The target is a helix-turn-helix transcriptional regulator from Eubacteriales.

Target sequence: MQYIETHYGEPVSLEVLSRSANISKSECLRCFKAALQTTPYQYLTGYRLSKAAALLENTDLPITQVADRVGFSQLSHFGKQFKEKTGITPSQYRKKSCGSCF

Starting nanobody, numbered sequentially along the chain: QVQLVESGGGSVQAGGSLRLSCAASGYTSGIKAMGWFRQAPGKEREGVAALNRENGNTYYADSVKGRFTVSLDNAKNTVYLQMNSLKPEDTALYYCAALVLPRGPSGAPYLSVYWGQGTQVTVSA

This is the structural model for those sequences.
Amino acid sequence: MQYIETHYGEPVSLEVLSRSANISKSECLRCFKAALQTTPYQYLTGYRLSKAAALLENTDLPITQVADRVGFSQLSHFGKQFKEKTGITPSQYRKKSCGSCF
Amino acid sequence: QVQLVESGGGSVQAGGSLRLSCAASGYTSGIKAMGWFRQAPGKEREGVAALNRENGNTYYADSVKGRFTVSLDNAKNTVYLQMNSLKPEDTALYYCAALVLPRGPSGAPYLSVYWGQGTQVTVSA
């Protein structure tokens, strides 16, 4: 079953996955949302931001490349979402995480 | 690429019990939640139960609460559905599903749901 050929620059939508499983999008979202206590899309976003934090701590990748590697197509969206999750910008996070580093 | 294999379906009289199993293989480390869905003839597929693999949180449809129990054996990557006090209206094709975060071509995580082929449960009056 193929969902990976869906939309570039967008997370895989549950609409596509529901179509392949002959189940309505709303029912699929409702069941997994209940178990996750958040929407599957918000869950994916949180996971990507956690991976971004690890890249900021462990690499010298430019902020734009960090965003791209974890799946954000727009840097402004990445910065906003990262700040909402962590309380600070990606640049601030890198500086704080490497406070004694050169 | 997660593969899901259901087993345990069959025919049973009302009031009986069955246990469904769904063994996951392939990229199982990416599985975040597993669930059971069912589709009766002439009806839309509905969610029955789901389990969050990370914290054990569960969901049950109102129609099965108190009768069905979902559980997970992490060592075997297998989710179970214990179905007790079965009723004729539980007759359906039961599907296992897994919510997964696979890596895309560039290494970025993506959201995917993988489905099994289904196992038939028939409850006679």
């Amino acid at each position: 079953m193929q969902y990976i050929e869906t939309h570039y620059g967008e997370p895989v939508s549950l609409e596509v996955l529901s179509r392949s499983a002959n189940i309505s999008k709303s029912e699929c979202l409702r069941c997994f949302k209940a178990a996750l206590q958040t929407t599957p899309y918000q869950y994916l976003t949180g996971y990507r931001l956690s991976k971004a934090a690890a890249l900021l701590e462990n690499t010298d990748l430019p902020i734009t490349q960090v965003a791209d590697r974890v799946g954000f197509s727009q840097l402004s969206h990445f910065g906003k979402q990262f700040k909402e999750k962590t309380g600070i910008t990606p640049s601030q996070y890198r500086k704080k995480s490497c406070g004694s580093c050169f | 690429q997660v593969q899901l294999v259901e087993s345990g379906g069959g025919s049973v009289q009302a009031g009986g019990s069955l246990r469904l199993s769904c063994a996951a293989s392939g990229y199982t480390s990416g599985i975040k939640a597993m669930g059971w869905f069912r589709q009766a003839p002439g009806k839309e597929r509905e969610g029955v139960a789901a389990l969050n693999r990370e914290n054990g949180n569960t969901y049950y449809a109102d129609s099965v609460k108190g009768r069905f129990t979902v559980s997970l054996d992490n060592a075997k990557n297998t989710v179970y559905l214990q179905m007790n006090s079965l009723k004729p209206e539980d007759t359906a094709l039961y599907y296992c599903a897994a919510l997964v975060l696979p890596r895309g071509p560039s290494g970025a995580p993506y959201l995917s749901v993988y489905w099994g082929q289904g196992t038939q449960v028939t409850v006679s009056a």

All structures and binding outcomes here are computed predictions, not laboratory measurements.

## Mutant 1: positions 101 and 113

Changing the binder's CDR3 from L to I at position 101 and V to I at position 113 is predicted to be helpful. Residue 101 stays against target Y43 and Y47 and adds L44, while residue 113 trades target L17 and F32 for C28. Isoleucine may fit these hydrophobic surfaces better, though neither change is tested alone. This mutant becomes the running best.

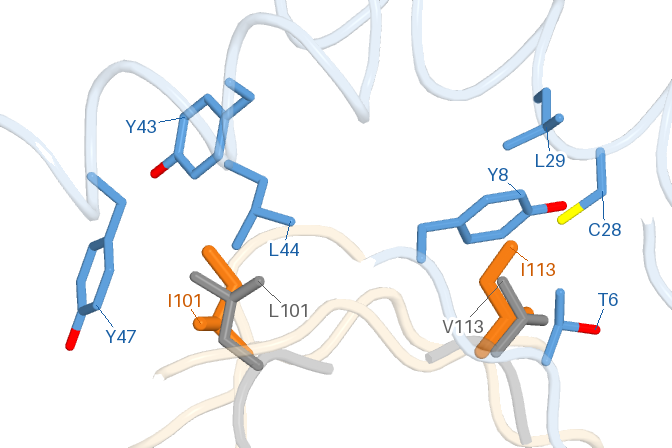
L to I at position 101 and V to I at position 113 (old side chains gray, new orange), with target C28, Y43, L44 and Y47 (blue). In every panel, a dashed line is a polar contact in that particular model; some don't hold up in repeat predictions, and the text doesn't count them.

## Mutant 2: positions 102 and 103

With P to E at position 102 and R to E at position 103, both in CDR3, the mutant outperforms the running best in silico. Binder R103 has no stable partner, whereas E103 forms a salt bridge with target K51, which also gains a hydrogen bond to the binder's G107 backbone. Position 102 makes no lasting contact either way, so charge pairing with the lysine is the likelier explanation. Both changes carry forward.

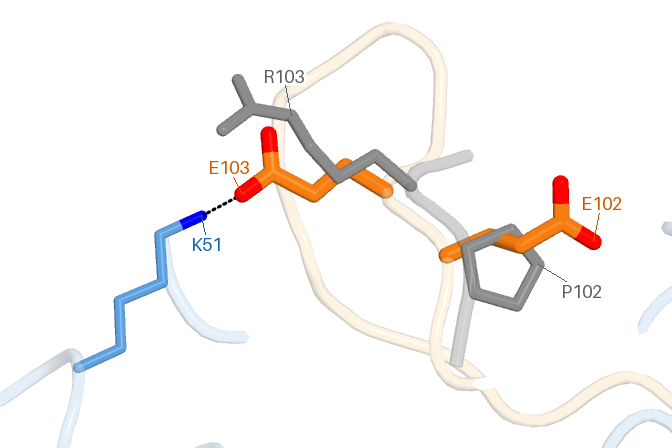
P to E at position 102 and R to E at position 103, with target K51.

## Mutant 3: positions 59 and 114

Y to G at position 59 in CDR2, with Y to M at position 114 in CDR3, is computed to be unfavorable. Binder Y59 hydrogen-bonds to target R30 and rests on C31 and A34; glycine only grazes A34, and the binder shifts. Neither residue at 114 engages the target, which points to the missing ring at 59. The pair is dropped.

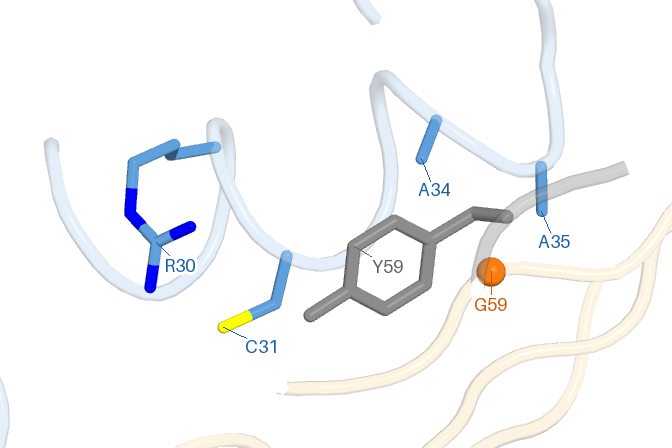
Y to G at position 59, with target R30, C31, A34 and A35.

## Mutant 4: positions 101 and 111

Combining I to N at position 101 with L to Y at position 111 is predicted to be very harmful, and neither is kept. In the running best, these CDR3 residues cover target Y43 and Y47, and P40 and L44, respectively. The mutant cannot be placed reliably, so its contacts are unknown. A polar amide and a bulky phenol may both suit this hydrophobic patch poorly.

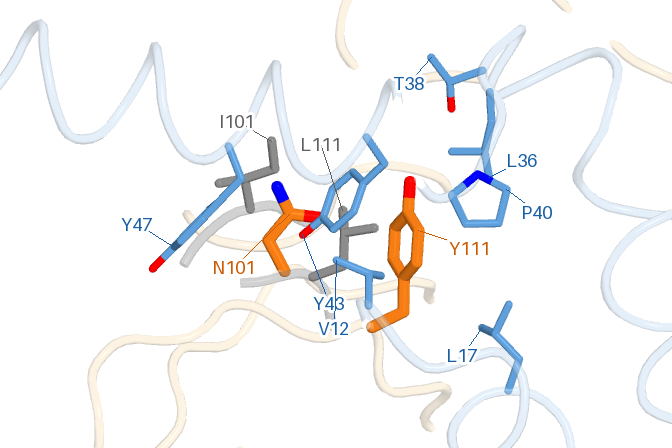
I to N at position 101 and L to Y at position 111, with target P40, Y43 and Y47.

## Mutant 5: positions 108 and 111

A to M at position 108 and L to A at position 111, both in CDR3, are predicted to be harmless but bring no gain. Methionine lies against target R69, V70 and G71, which alanine only skims. Residue 111 leaves target P40, keeps L44 and gains packing and a backbone hydrogen bond with L14. Gains and losses may cancel, and the running best stands.

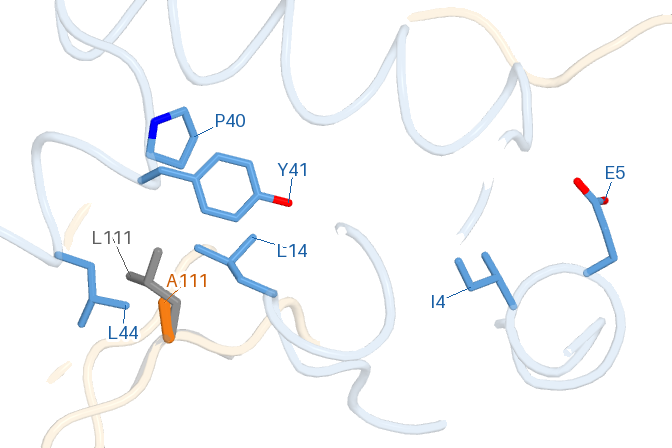
L to A at position 111, with target L14, P40 and L44.

## Mutant 6: positions 52 and 114

The mutant with N to M at position 52 and Y to I at position 114 underperforms badly in silico and is discarded. In CDR2, binder N52 hydrogen-bonds to the backbone of target A35. Methionine instead presses on target L36 and Y43, and the binder moves. With 114 still making no stable contact, the longer side chain at 52 plausibly disturbs the fit.

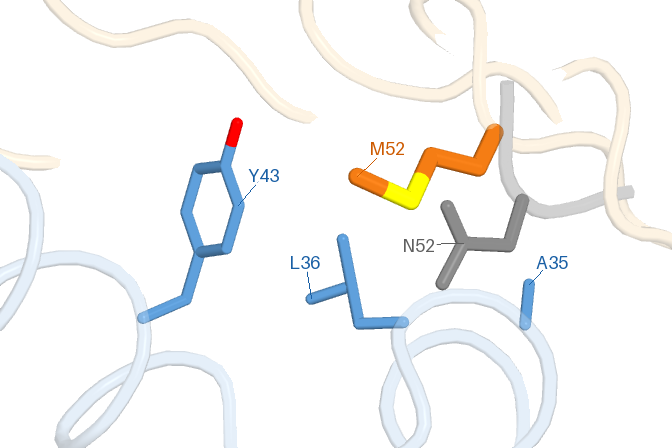
N to M at position 52, with target A35, L36 and Y43.

## Mutant 7: positions 59 and 114

Y to W at position 59 plus Y to L at position 114 is computed to be neutral and is not adopted. Tryptophan loses the hydrogen bond to target R30 but still covers C31 and A34, while 114 remains unengaged. Compared with glycine, this suggests that a large ring at 59 matters more than the hydrogen bond.

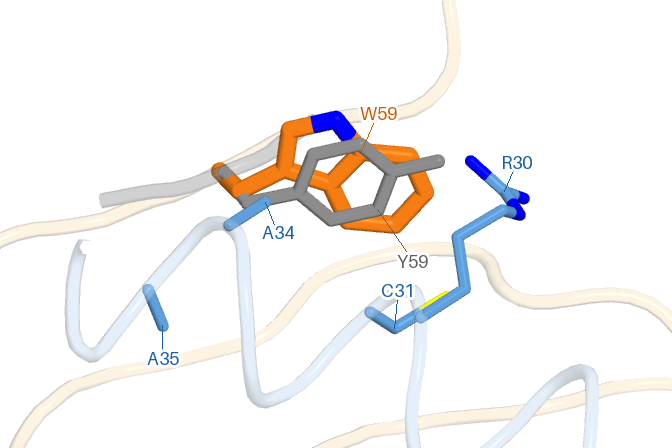
Y to W at position 59, with target R30, C31 and A34.

## Mutant 8: positions 108 and 110

In CDR3, A to V at position 108 and Y to I at position 110 leave predicted binding about the same. Valine settles on target G71, and isoleucine, like tyrosine, only brushes target L44 and R48. Although the binder shifts, these side chains seem to contribute little. The running best is retained.

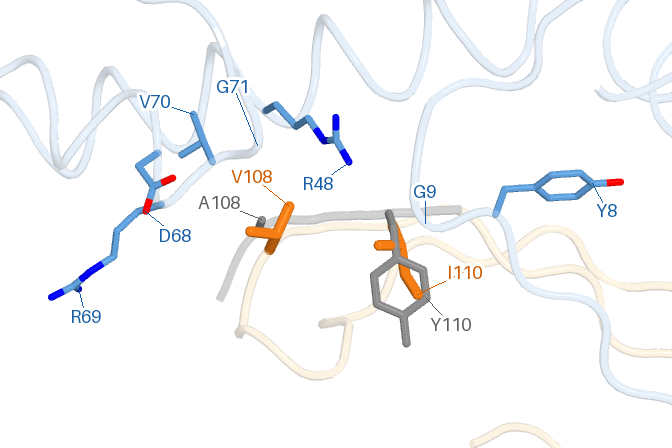
A to V at position 108 and Y to I at position 110, with target R48, R69, V70 and G71.

## Mutant 9: positions 97 and 111

A to V at position 97 with L to F at position 111 is predicted to be harmful. Both CDR3 residues gain contact: valine meets target F32 more fully, and phenylalanine adds target L29 to P40 and L44. The contacts therefore do not explain the loss, though crowding is possible. Neither change is kept.

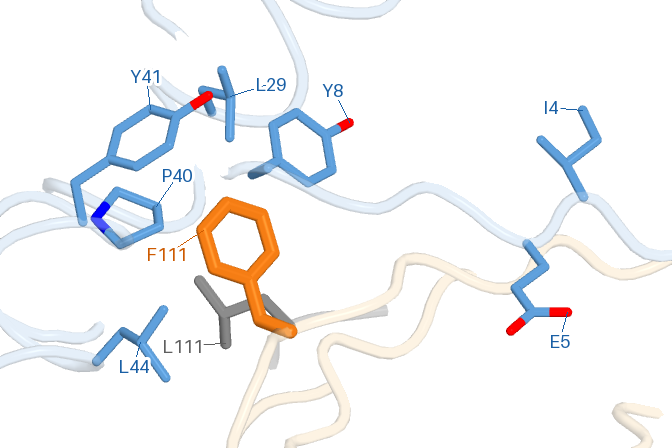
L to F at position 111, with target L29, P40 and L44.

## Mutant 10: positions 107 and 114

Changing G to A at position 107 and Y to D at position 114, both in CDR3, makes little difference in silico. Residue 107 loses its backbone hydrogen bond to target K51 and just reaches R69, but binder E103 gains a hydrogen bond to target Y47, perhaps compensating. Position 114, still without a partner, appears to tolerate even a charge. The running best stays.

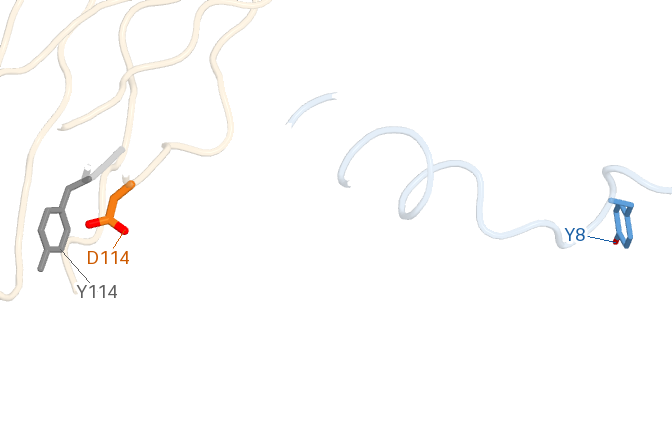
Y to D at position 114, with target Y8.

## Mutant 11: positions 54 and 57

The CDR2 changes E to D at position 54 and N to I at position 57 are computed to be neutral and are not carried forward. Aspartate hydrogen-bonds to target Y43, which glutamate only grazes. Isoleucine cannot keep asparagine's hydrogen bonds to the target backbone at A34 and A35, but still leans on Q37. Those bonds may be dispensable, or offset by the new one.

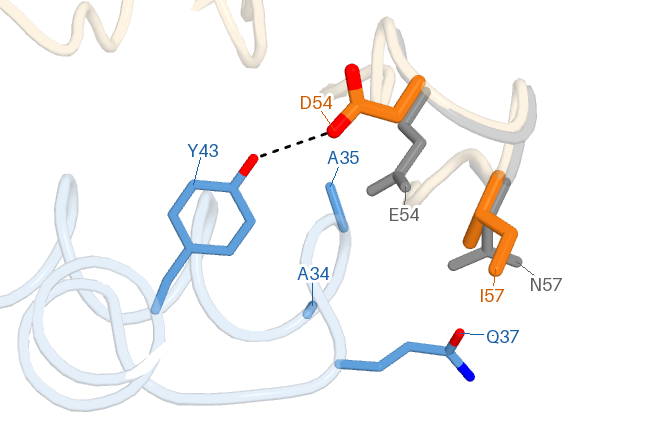
E to D at position 54 and N to I at position 57, with target A34, A35, Q37 and Y43.

## Mutant 12: positions 99 and 113

L to G at position 99 with I to M at position 113 is computed to be highly unfavorable and is rejected. In the running best, these CDR3 residues sit on target F32 and C28, respectively; the mutant has no dependable binding geometry. Removing the leucine probably leaves a hydrophobic gap, though methionine may share the blame.

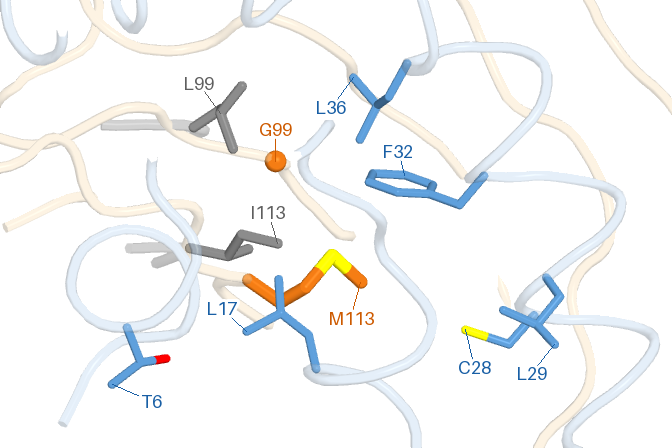
L to G at position 99 and I to M at position 113, with target C28 and F32.

## Mutant 13: positions 59 and 99

With Y to H at position 59 and L to I at position 99, the mutant underperforms in silico and is set aside. Histidine keeps target A34 but loses R30 and C31, while residue 99 stays on target F32. This fits a need for a large ring at 59, although isoleucine's branching could also cost something.

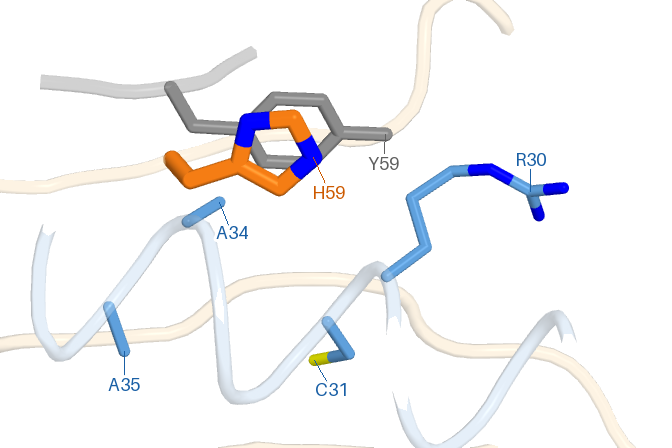
Y to H at position 59, with target R30, C31 and A34.

## Mutant 14: positions 101 and 113

I to W at position 101 and I to F at position 113 are together predicted to be severely harmful, and both are dropped. The isoleucines contact target Y43 and Y47, and C28, respectively, but no trustworthy complex emerges for the mutant. Since both replacements are hydrophobic, excess bulk at one or both sites is a reasonable inference.

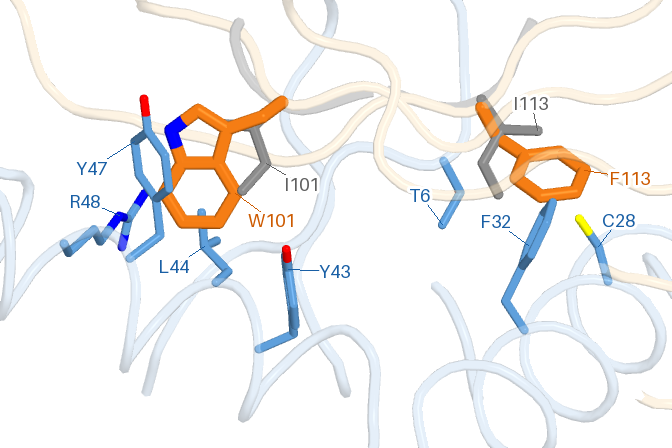
I to W at position 101 and I to F at position 113, overlaid on the earlier design's pose, with target C28, F32, Y43 and Y47.

## Mutant 15: positions 32 and 104

K to Q at position 32 in CDR1, with G to N at position 104 in CDR3, is computed to be favorable. Glutamine keeps lysine's packing against target Y43 and adds a hydrogen bond to it; position 104 has no lasting contact before or after. Binder E54 also bonds to target Y43, while binder N52 loses its bond to target A35. The amide at 32 is the likelier contributor, and both changes enter the running best.

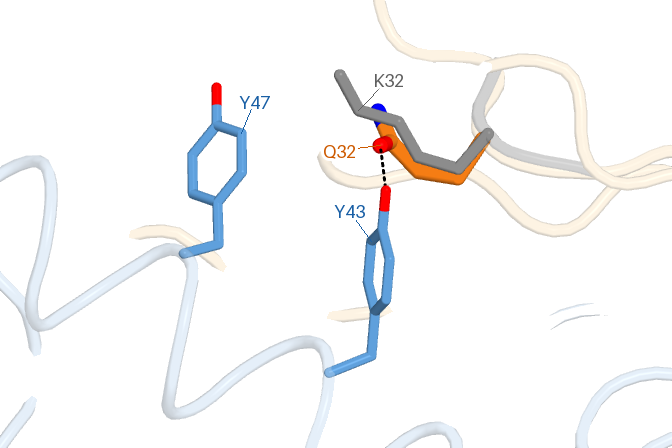
K to Q at position 32, with target Y43 and Y47.

## Mutant 16: positions 32 and 35

The CDR1 pair Q to M at position 32 and G to P at position 35 underperforms in silico and is not kept. Methionine touches target L36 and Y43 without the hydrogen bond. The binder shifts, and its residues 33 and 35 lose touch with target F32. Either the missing bond or proline's backbone constraint could be responsible.

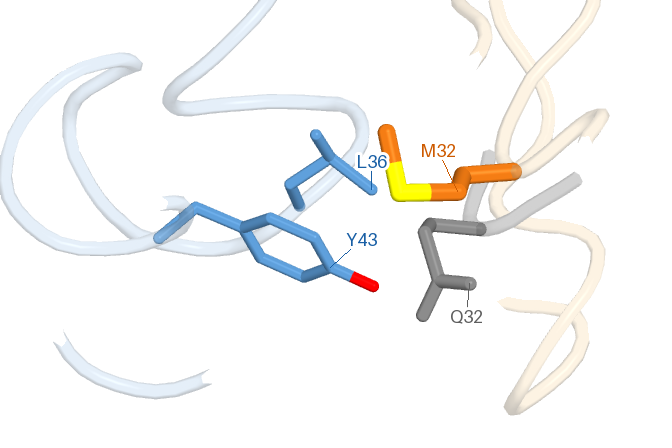
Q to M at position 32, with target L36 and Y43.

## Mutant 17: positions 57 and 97

N to L at position 57 with A to D at position 97 is predicted to be harmful, leaving the running best unchanged. Leucine keeps target Q37 but loses the hydrogen bond to the A35 backbone, much as isoleucine does in a neutral mutant. Suspicion thus falls on aspartate, which puts a charge against the target's hydrophobic F32.

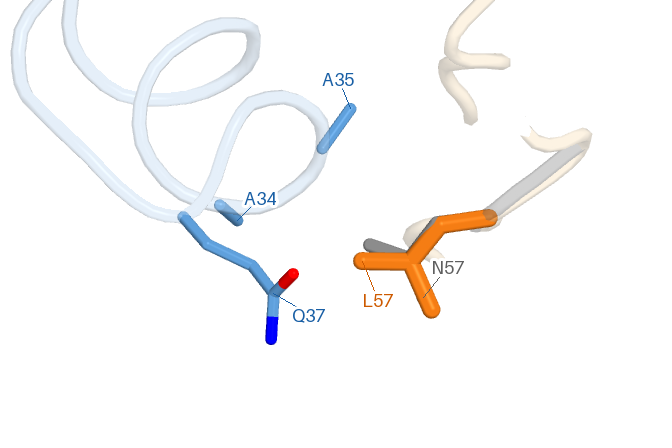
N to L at position 57, with the old binder overlaid on the new pose and target A34, A35 and Q37.

## The overall best

Mutant 15, which includes the changes from mutants 1 and 2, is the overall best. It far outperforms the starting nanobody in silico, and its interface is confidently predicted.

Final sequence: QVQLVESGGGSVQAGGSLRLSCAASGYTSGIQAMGWFRQAPGKEREGVAALNRENGNTYYADSVKGRFTVSLDNAKNTVYLQMNSLKPEDTALYYCAALVIEENPSGAPYLSIYWGQGTQVTVSA

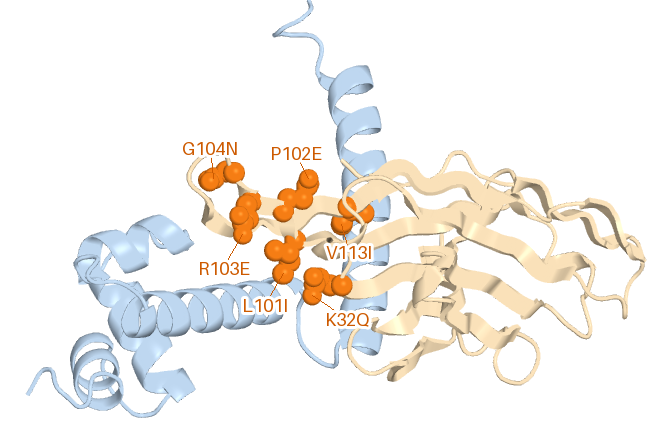
The final complex, with the target pale blue, the binder pale orange and side chains that differ from the start as orange spheres.

## What this target wants

The predictions favor a core of medium-sized aliphatic side chains in CDR3: binder L99 on target F32 and P40, I101 on target Y43, L44 and Y47, L111 on target P40, Y41 and L44, and I113 on target C28. Binder P109, never varied, sits against target Y47, R48, K51 and V70.

Around that core, they favor a large aromatic at binder position 59 over target C31 and A34, glutamate at 103 facing target K51, and glutamine at 32 bonding to target Y43. Binder positions 108, 110 and 114 appear tolerant.

Because all changes come in pairs, these assignments are inferences. On that basis, the predictions argue against large rings at binder positions 101, 111 and 113, a polar residue at 101, smaller residues at 59 and 99, methionine at 52, added bulk or charge at 97, and possibly proline at 35.